Ranking nanobody variants against sensory rhodopsin transducer

The target is the bacterial sensory rhodopsin transducer: MAGKKTWYFPDGELPPPGDGDPQGHESIIILNPNSEEARVEVALYWADKAPDRFNVDVEPERVRCLRTNVTTDMGGFELPREVQYGIRLTSDVGIVAQYGRLDVRQPNMAFYTTPGYHED

The starting nanobody, numbered sequentially along its chain, is: EVKLVESGGGLVQPGGSLRLSCAASGFTFSNSKMGWYRQTPGKQRDLVADIFSSGSTKYGDSVKGRFTISRDNTKNTVYLQMNSLKPEDTAVYYCARRAFEDGKLVYYWGQGTQVTVSS

The predicted pose of the binder on its target:
């Protein structure tokens, strides 16, 4: 089995969309390198309320991108902009995950990705 | 709350056809794999067909070529077209969603719809 079953990205924040293209956004990337489907629980941790949870399925040998500004990608949750939150992914088979954020509030834009933290 | 409601079952003669529907709510349907299972008294529920969010499908060996699973993500509905029905297809048919919650696999089931194939 390739990959890991638990991943954390503690520094989520959906930036404002801005006025141009590309717009500000976040991406959660889930790669399933295994021959079995991955059933992934996404938990969103907030500073002032209990976590929100939803599921995403990833087919064998496929990749899925969740855009946190897209409500249907995010389990029907409309995420607030400019609010820090944390992300946990838990999967029944191994996955490889990545978080990315593009912030367009400044003219040169700020973009980064991180593999976060995983545990076994 | 996850809710799955099956419809379309009934009595049909051998060689006939039925179309089952399952209306889903309480989760993001377009992100989820859905399935049909069936059960006869005294036996475990058996996989009939699975369909991924992409539209990719898998079938149990006894129904390949006769049954077709499909989905409509705009209506949050999964379908099972059953052709060339045999008495052995008589069962309660269940719509199912599998999820991973709190470290374990969880099945969500509808109430089921009876399909009876007999003369």
């Amino acid at each position: 089995m390739a990959g890991k079953k638990t991943w954390y990205f503690p520094d989520g924040e959906l930036p404002p969309p801005g006025d141009g293209d590309p717009q500000g956004h976040e991406s959660i990337i889930i790669l399933n390198p295994n021959s079995e489907e991955a059933r992934v629980e996404v938990a969103l941790y907030w500073a002032d309320k209990a976590p929100d949870r939803f599921n995403v399925d990833v087919e064998p040998e496929r990749v899925r991108c969740l855009r946190t500004n897209v409500t249907t990608d995010m389990g029907g949750f409309e995420l607030p902009r400019e609010v820090q939150y944390g992300i946990r992914l838990t999967s029944d088979v191994g996955i490889v995950a990545q978080y990315g954020r593009l912030d367009v509030r400044q003219p040169n834009m700020a973009f980064y990705t991180t593999p976060g933290y995983h545990e076994d | 709350e996850v809710k799955l409601v099956e419809s379309g079952g009934g009595l049909v003669q051998p060689g006939g056809s039925l179309r089952l529907s399952c209306a889903a709510s309480g989760f993001t349907f377009s992100n989820s794999k859905m399935g049909w299972y069936r059960q006869t008294p005294g036996k475990q529920r058996d996989l009939v067909a699975d369909i991924f969010s992409s539209g990719s499908t898998k079938y149990g060996d006894s129904v390949k070529g006769r049954f077709t699973i499909s989905r409509d993500n705009t209506k949050n509905t999964v379908y099972l077209q059953m052709n060339s029905l045999k008495p052995e297809d008589t069962a309660v048919y269940y719509c199912a969603r599998r999820a991973f919650e709190d470290g374990k696999l969880v099945y969500y089931w509808g109430q089921g719809t009876q399909v009876t194939v007999s003369s």

All structures and binding effects here are model predictions, and experiments might show something different.

Round 1 makes the mutation Asn31→Asp in the binder's CDR1. Asn31 rests against target Val56, pairs backbones with Asp57 and hydrogen-bonds to the backbone of Thr72. The variant is a weaker predicted binder, so the starting design remains the incumbent, the best so far. No reliable pose emerges, but a negative charge may be unwelcome near target Asp57.

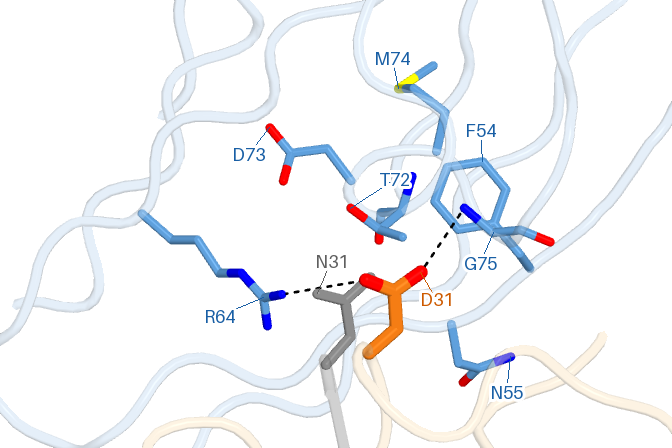
Asn31→Asp, old side chain gray and new orange, with target residues including Asn55, Arg64 and Thr72 in blue. Dashes in these pictures mark polar contacts in a single prediction; the text counts only contacts that most of the models share.

Round 2 tries Asp102→Val in CDR3, where the aspartate lies near the like-charged target Glu41. Predicted binding gets worse. The variant cannot be placed with confidence, and the old contacts do not explain the loss.

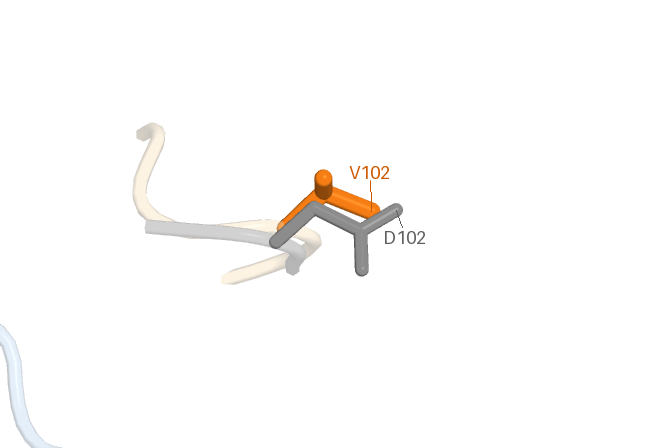
Asp102→Val, with no target residue near enough to draw.

Round 3 combines Thr28→Asn/Phe100→His. Thr28 in CDR1 hydrogen-bonds to the backbone of target Gly75 and Gly76, while Phe100 in CDR3 lies against target Arg39, Thr90, Ser91 and Asp92. With this pair, the binder is expected to hold the target less firmly. Its pose is uncertain, and either mutation could be responsible.

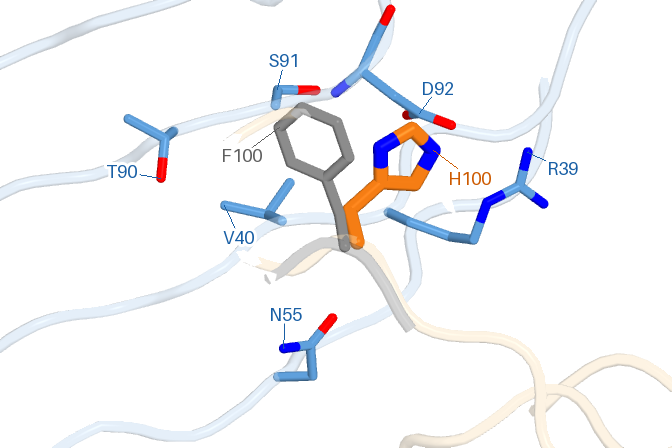
Phe100→His, laid onto the incumbent's pose, near target Arg39, Thr90, Ser91 and Asp92.

Round 4 tests Lys33→Tyr in CDR1. The lysine forms a salt bridge with target Glu37, though it also sits near the positive Arg39. This variant is modelled as a weaker binder. There is no dependable pose, but a neutral tyrosine cannot keep the salt bridge, which may be the cost.

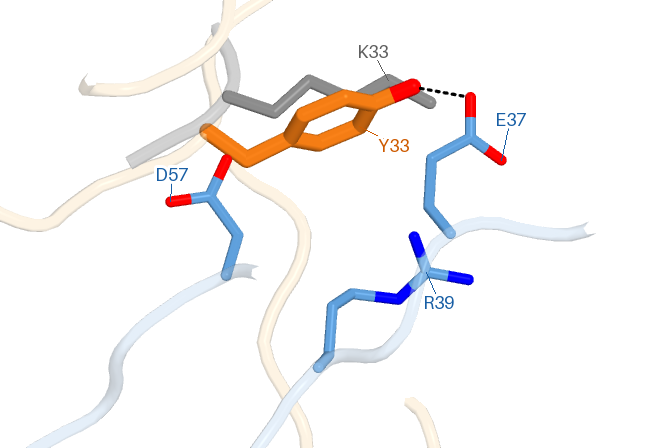
Lys33→Tyr beside target Glu37, Arg39 and Asp57.

Round 5 brings Arg98→Thr to CDR3. The arginine also bridges to target Glu37, while pressing against target Arg39. Predicted binding gets far better, and the variant becomes the incumbent. Thr98 gives up the bridge but still touches Arg39. Removing a bulky positive side chain from beside another probably outweighs the lost attraction.

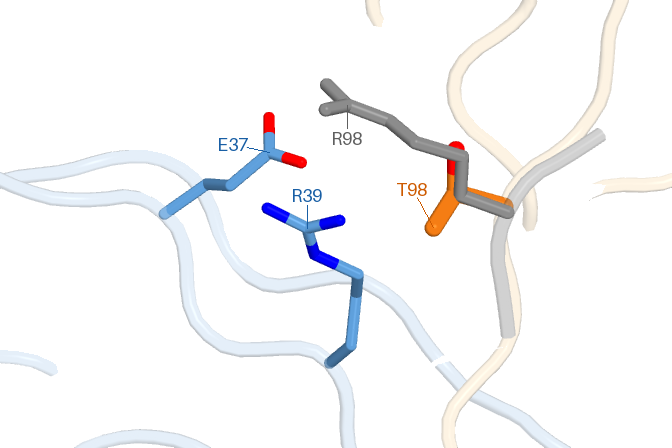
Arg98→Thr beside target Glu37 and Arg39.

Round 6 changes that same neighbor of target Arg39 with Thr98→Asp. The binder is predicted to hold the target about as firmly, and threonine stays. Asp98 gains a salt bridge to Arg39 but approaches the negative target Glu37, so attraction and repulsion may cancel.

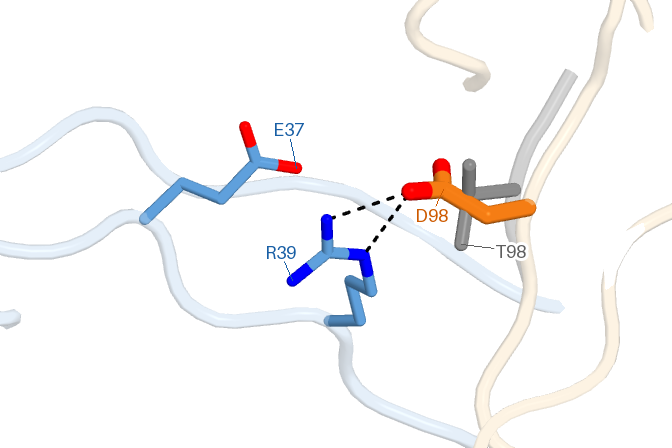
Thr98→Asp beside target Glu37 and Arg39.

Round 7 makes Arg97→Gly, at a CDR3 residue that only grazes target Asn55. The result is a weaker computed binder than the incumbent. Gly97 makes no lasting target contact, and binder Phe52 and Leu105 lose touch with target Pro60 and Asp92, respectively. The arginine may help shape a loop that glycine leaves too flexible.

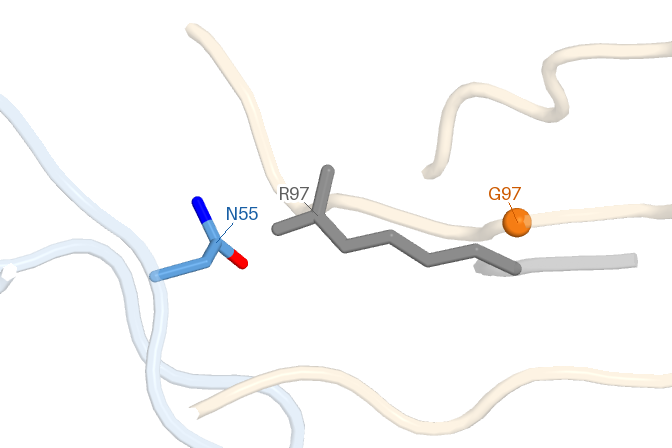
Arg97→Gly near target Asn55.

Round 8 pairs Asn31→Glu/Glu101→Lys. In the incumbent, Asn31 adds a hydrogen bond with target Arg64 to its earlier contacts, while Glu101 in CDR3 brushes target Glu41 and Asn55. Modelled binding gets far worse, and no trustworthy pose is found. Disruption of the bonds around Asn31 is plausible, but the charge reversal at position 101 may also contribute.

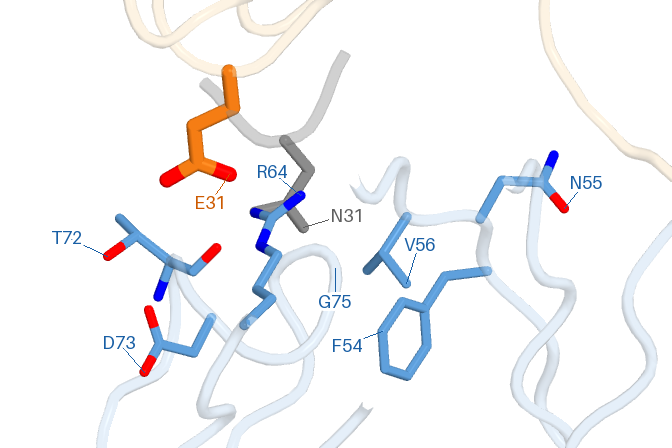
Asn31→Glu among target residues including Val56, Arg64 and Thr72.

Round 9 tries Ser32→Asn in CDR1, where the serine lightly meets target Asp57. With it, the binder is predicted to hold the target more firmly, and this becomes the incumbent. Asn32 only skims target Asn55 and Asp57, while binder Thr28 gains a hydrogen bond to the backbone of target Gly76. The direct contacts explain little, so the benefit may lie in how the loop settles.

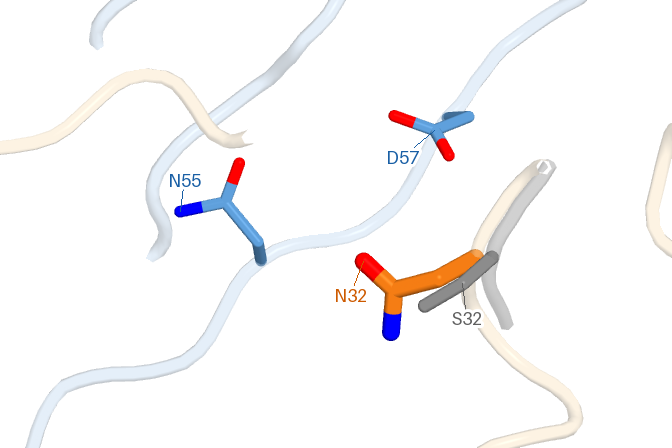
Ser32→Asn near target Asn55 and Asp57.

Round 10 applies Asn31→Asp/Thr98→Arg. Asn31 hydrogen-bonds with target Asp57, Arg64 and Thr72, and Thr98 now hydrogen-bonds to target Arg39. This variant is a far weaker predicted binder. Asp31 forms a salt bridge with Arg64 and trades the Thr72 bond for one to Gly75, while Arg98 again bridges to Glu37 and crowds Arg39. Each residue was unfavorable in an earlier single comparison, so both probably contribute despite their salt bridges.

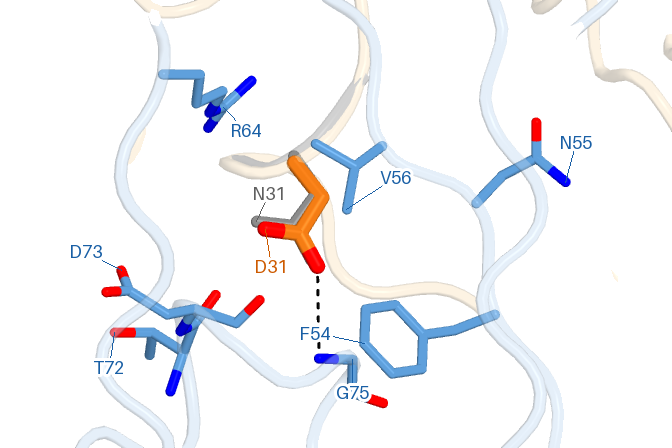
Asn31→Asp among target residues including Arg64, Thr72 and Gly75.

Round 11 tests Ala99→His in CDR3, where the small alanine sits against target Asn55. Computed binding gets far worse. His99 keeps that contact and even adds a hydrogen bond to Asn55, so the contacts do not explain the drop. The ring may be too large for this part of the loop.

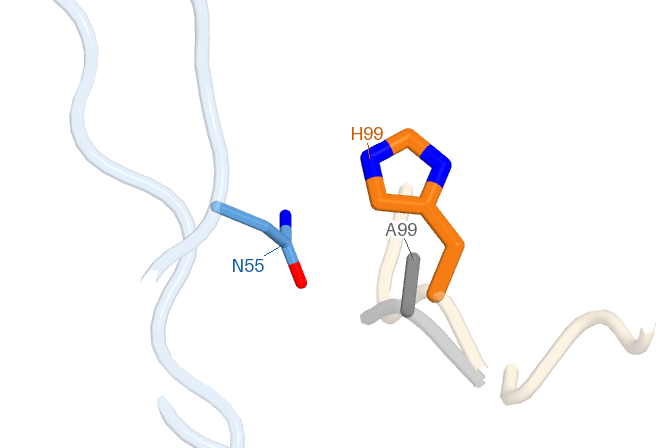
Ala99→His beside target Asn55.

Round 12 combines Asn32→Thr/Phe100→Ser. Asn32 has only faint contact with target Asn55 and Asp57, whereas Phe100 covers target Arg39 and Thr90 through Asp92. With both changes, the binder is expected to hold less firmly. Thr32 settles against Asn55, and Ser100 touches target Arg39 and Val40 and bonds to the Thr90 backbone, but leaves Ser91 and Asp92. Losing the broad aromatic surface is a likely cost, though the pair does not isolate it.

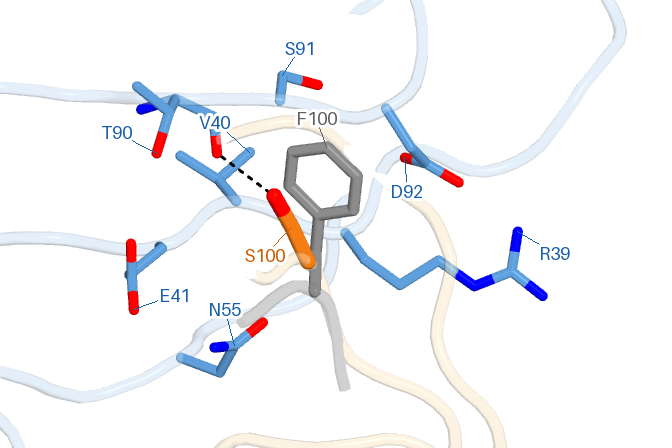
Phe100→Ser among target residues including Arg39, Val40, Thr90 and Asp92.

Round 13 makes Thr98→Asp/Asp102→Gly. Thr98 leans on and hydrogen-bonds to target Arg39, and Asp102 scarcely reaches target Glu41. The variant is predicted to be about as effective a binder, so the incumbent stands. Asp98 again meets both Arg39 and Glu37, probably with offsetting effects, and Gly102 stays at the fringe.

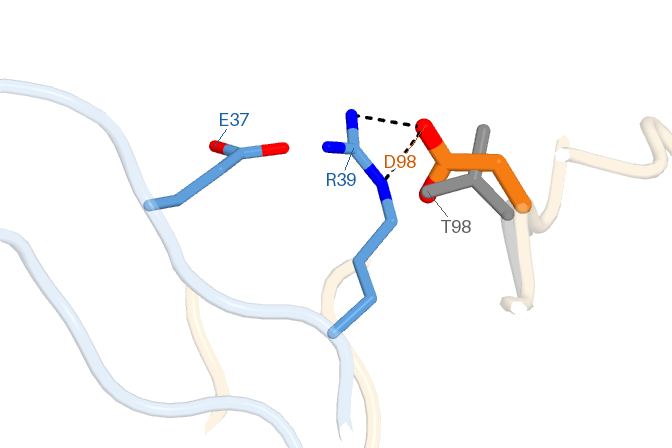
Thr98→Asp with target Glu37 and Arg39.

Round 14 pairs Thr28→Ser/Ser56→Gly. Thr28 bonds to the backbone of target Gly75 and Gly76, and Ser56 in the binder's CDR2 hydrogen-bonds to target Glu59. Predicted binding gets better, and both mutations enter the incumbent. Ser28 still rests on Gly75 and Gly56 hardly meets Glu59, with those hydrogen bonds gone. The contacts do not account for the gain, and neither mutation can be credited alone.

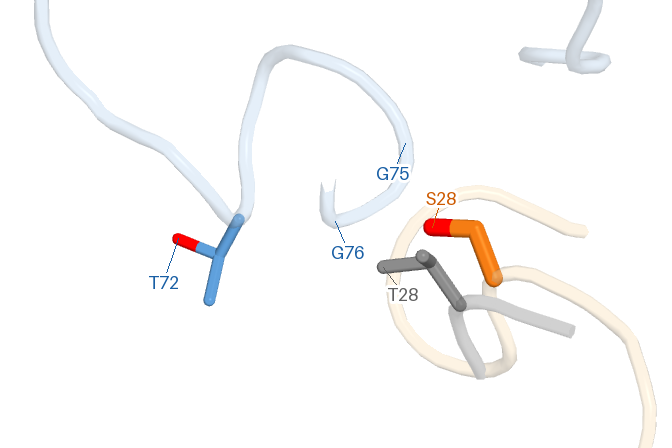
Thr28→Ser near target Thr72, Gly75 and Gly76.

Round 15 tries Ser53→Trp in CDR2, where the serine hydrogen-bonds to target Asp57 and Arg64. With tryptophan, the modelled binder holds the target far less firmly. Trp53 lies against Arg64 and bonds to the Asp57 backbone. The large ring seems a poor substitute for a small hydroxyl that reaches both charged side chains.

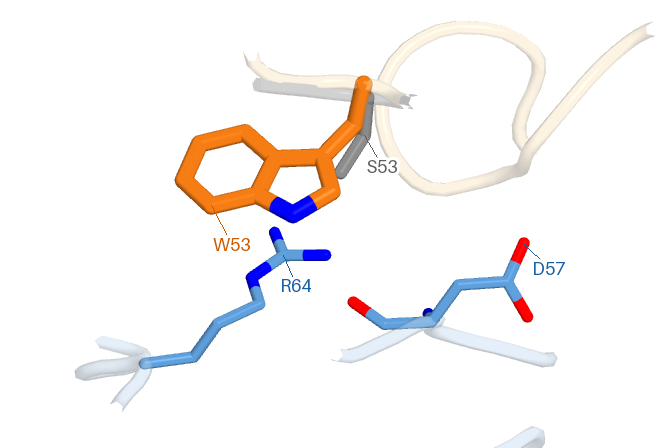
Ser53→Trp beside target Asp57 and Arg64.

Round 16 replaces the same link to target Asp57 and Arg64 with Ser53→His. This variant is a weaker predicted binder than the incumbent. His53 touches and hydrogen-bonds to Arg64 but loses the bonds to Asp57, again suggesting that the site suits a small residue able to engage both.

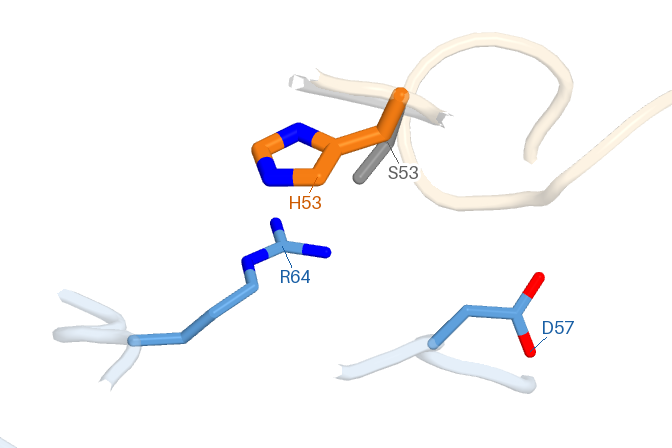
Ser53→His beside target Asp57 and Arg64.

The best design overall comes from round 14 and carries Thr28→Ser/Ser32→Asn/Ser56→Gly/Arg98→Thr. It is predicted to bind far better than the start, with a confidently modelled interface.

Its sequence is: EVKLVESGGGLVQPGGSLRLSCAASGFSFSNNKMGWYRQTPGKQRDLVADIFSSGGTKYGDSVKGRFTISRDNTKNTVYLQMNSLKPEDTAVYYCARTAFEDGKLVYYWGQGTQVTVSS

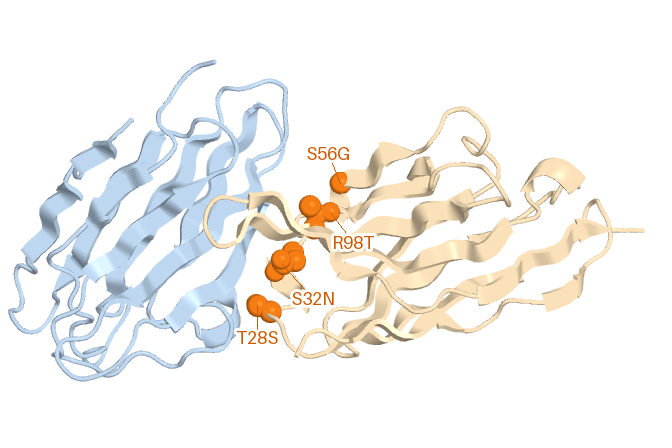
The whole final complex, target pale blue and binder pale orange, with side chains that differ from the start as orange spheres.

Against this target, the predictions favor a compact residue without positive charge at binder position 98, beside target Arg39. Threonine there gives the clearest gain, and aspartate does about as well. In CDR1 they favor a neutral Asn31 bonding with target Asp57, Arg64 and Thr72, asparagine at position 32, and Lys33 paired with target Glu37. They also favor a small hydroxyl at binder position 53, reaching target Asp57 and Arg64. An aromatic Phe100 over target Arg39 and Thr90 through Asp92 looks preferable, as does Ser28 together with Gly56, though both conclusions rest on paired mutations.

On the binder, the predictions argue against arginine at 98, acidic residues at 31, rings at 33, 53 or 99, glycine at 97 and valine at 102. An added salt bridge or hydrogen bond does not by itself improve predicted binding here, where opposite charges lie close together and each side chain has to suit all its neighbors.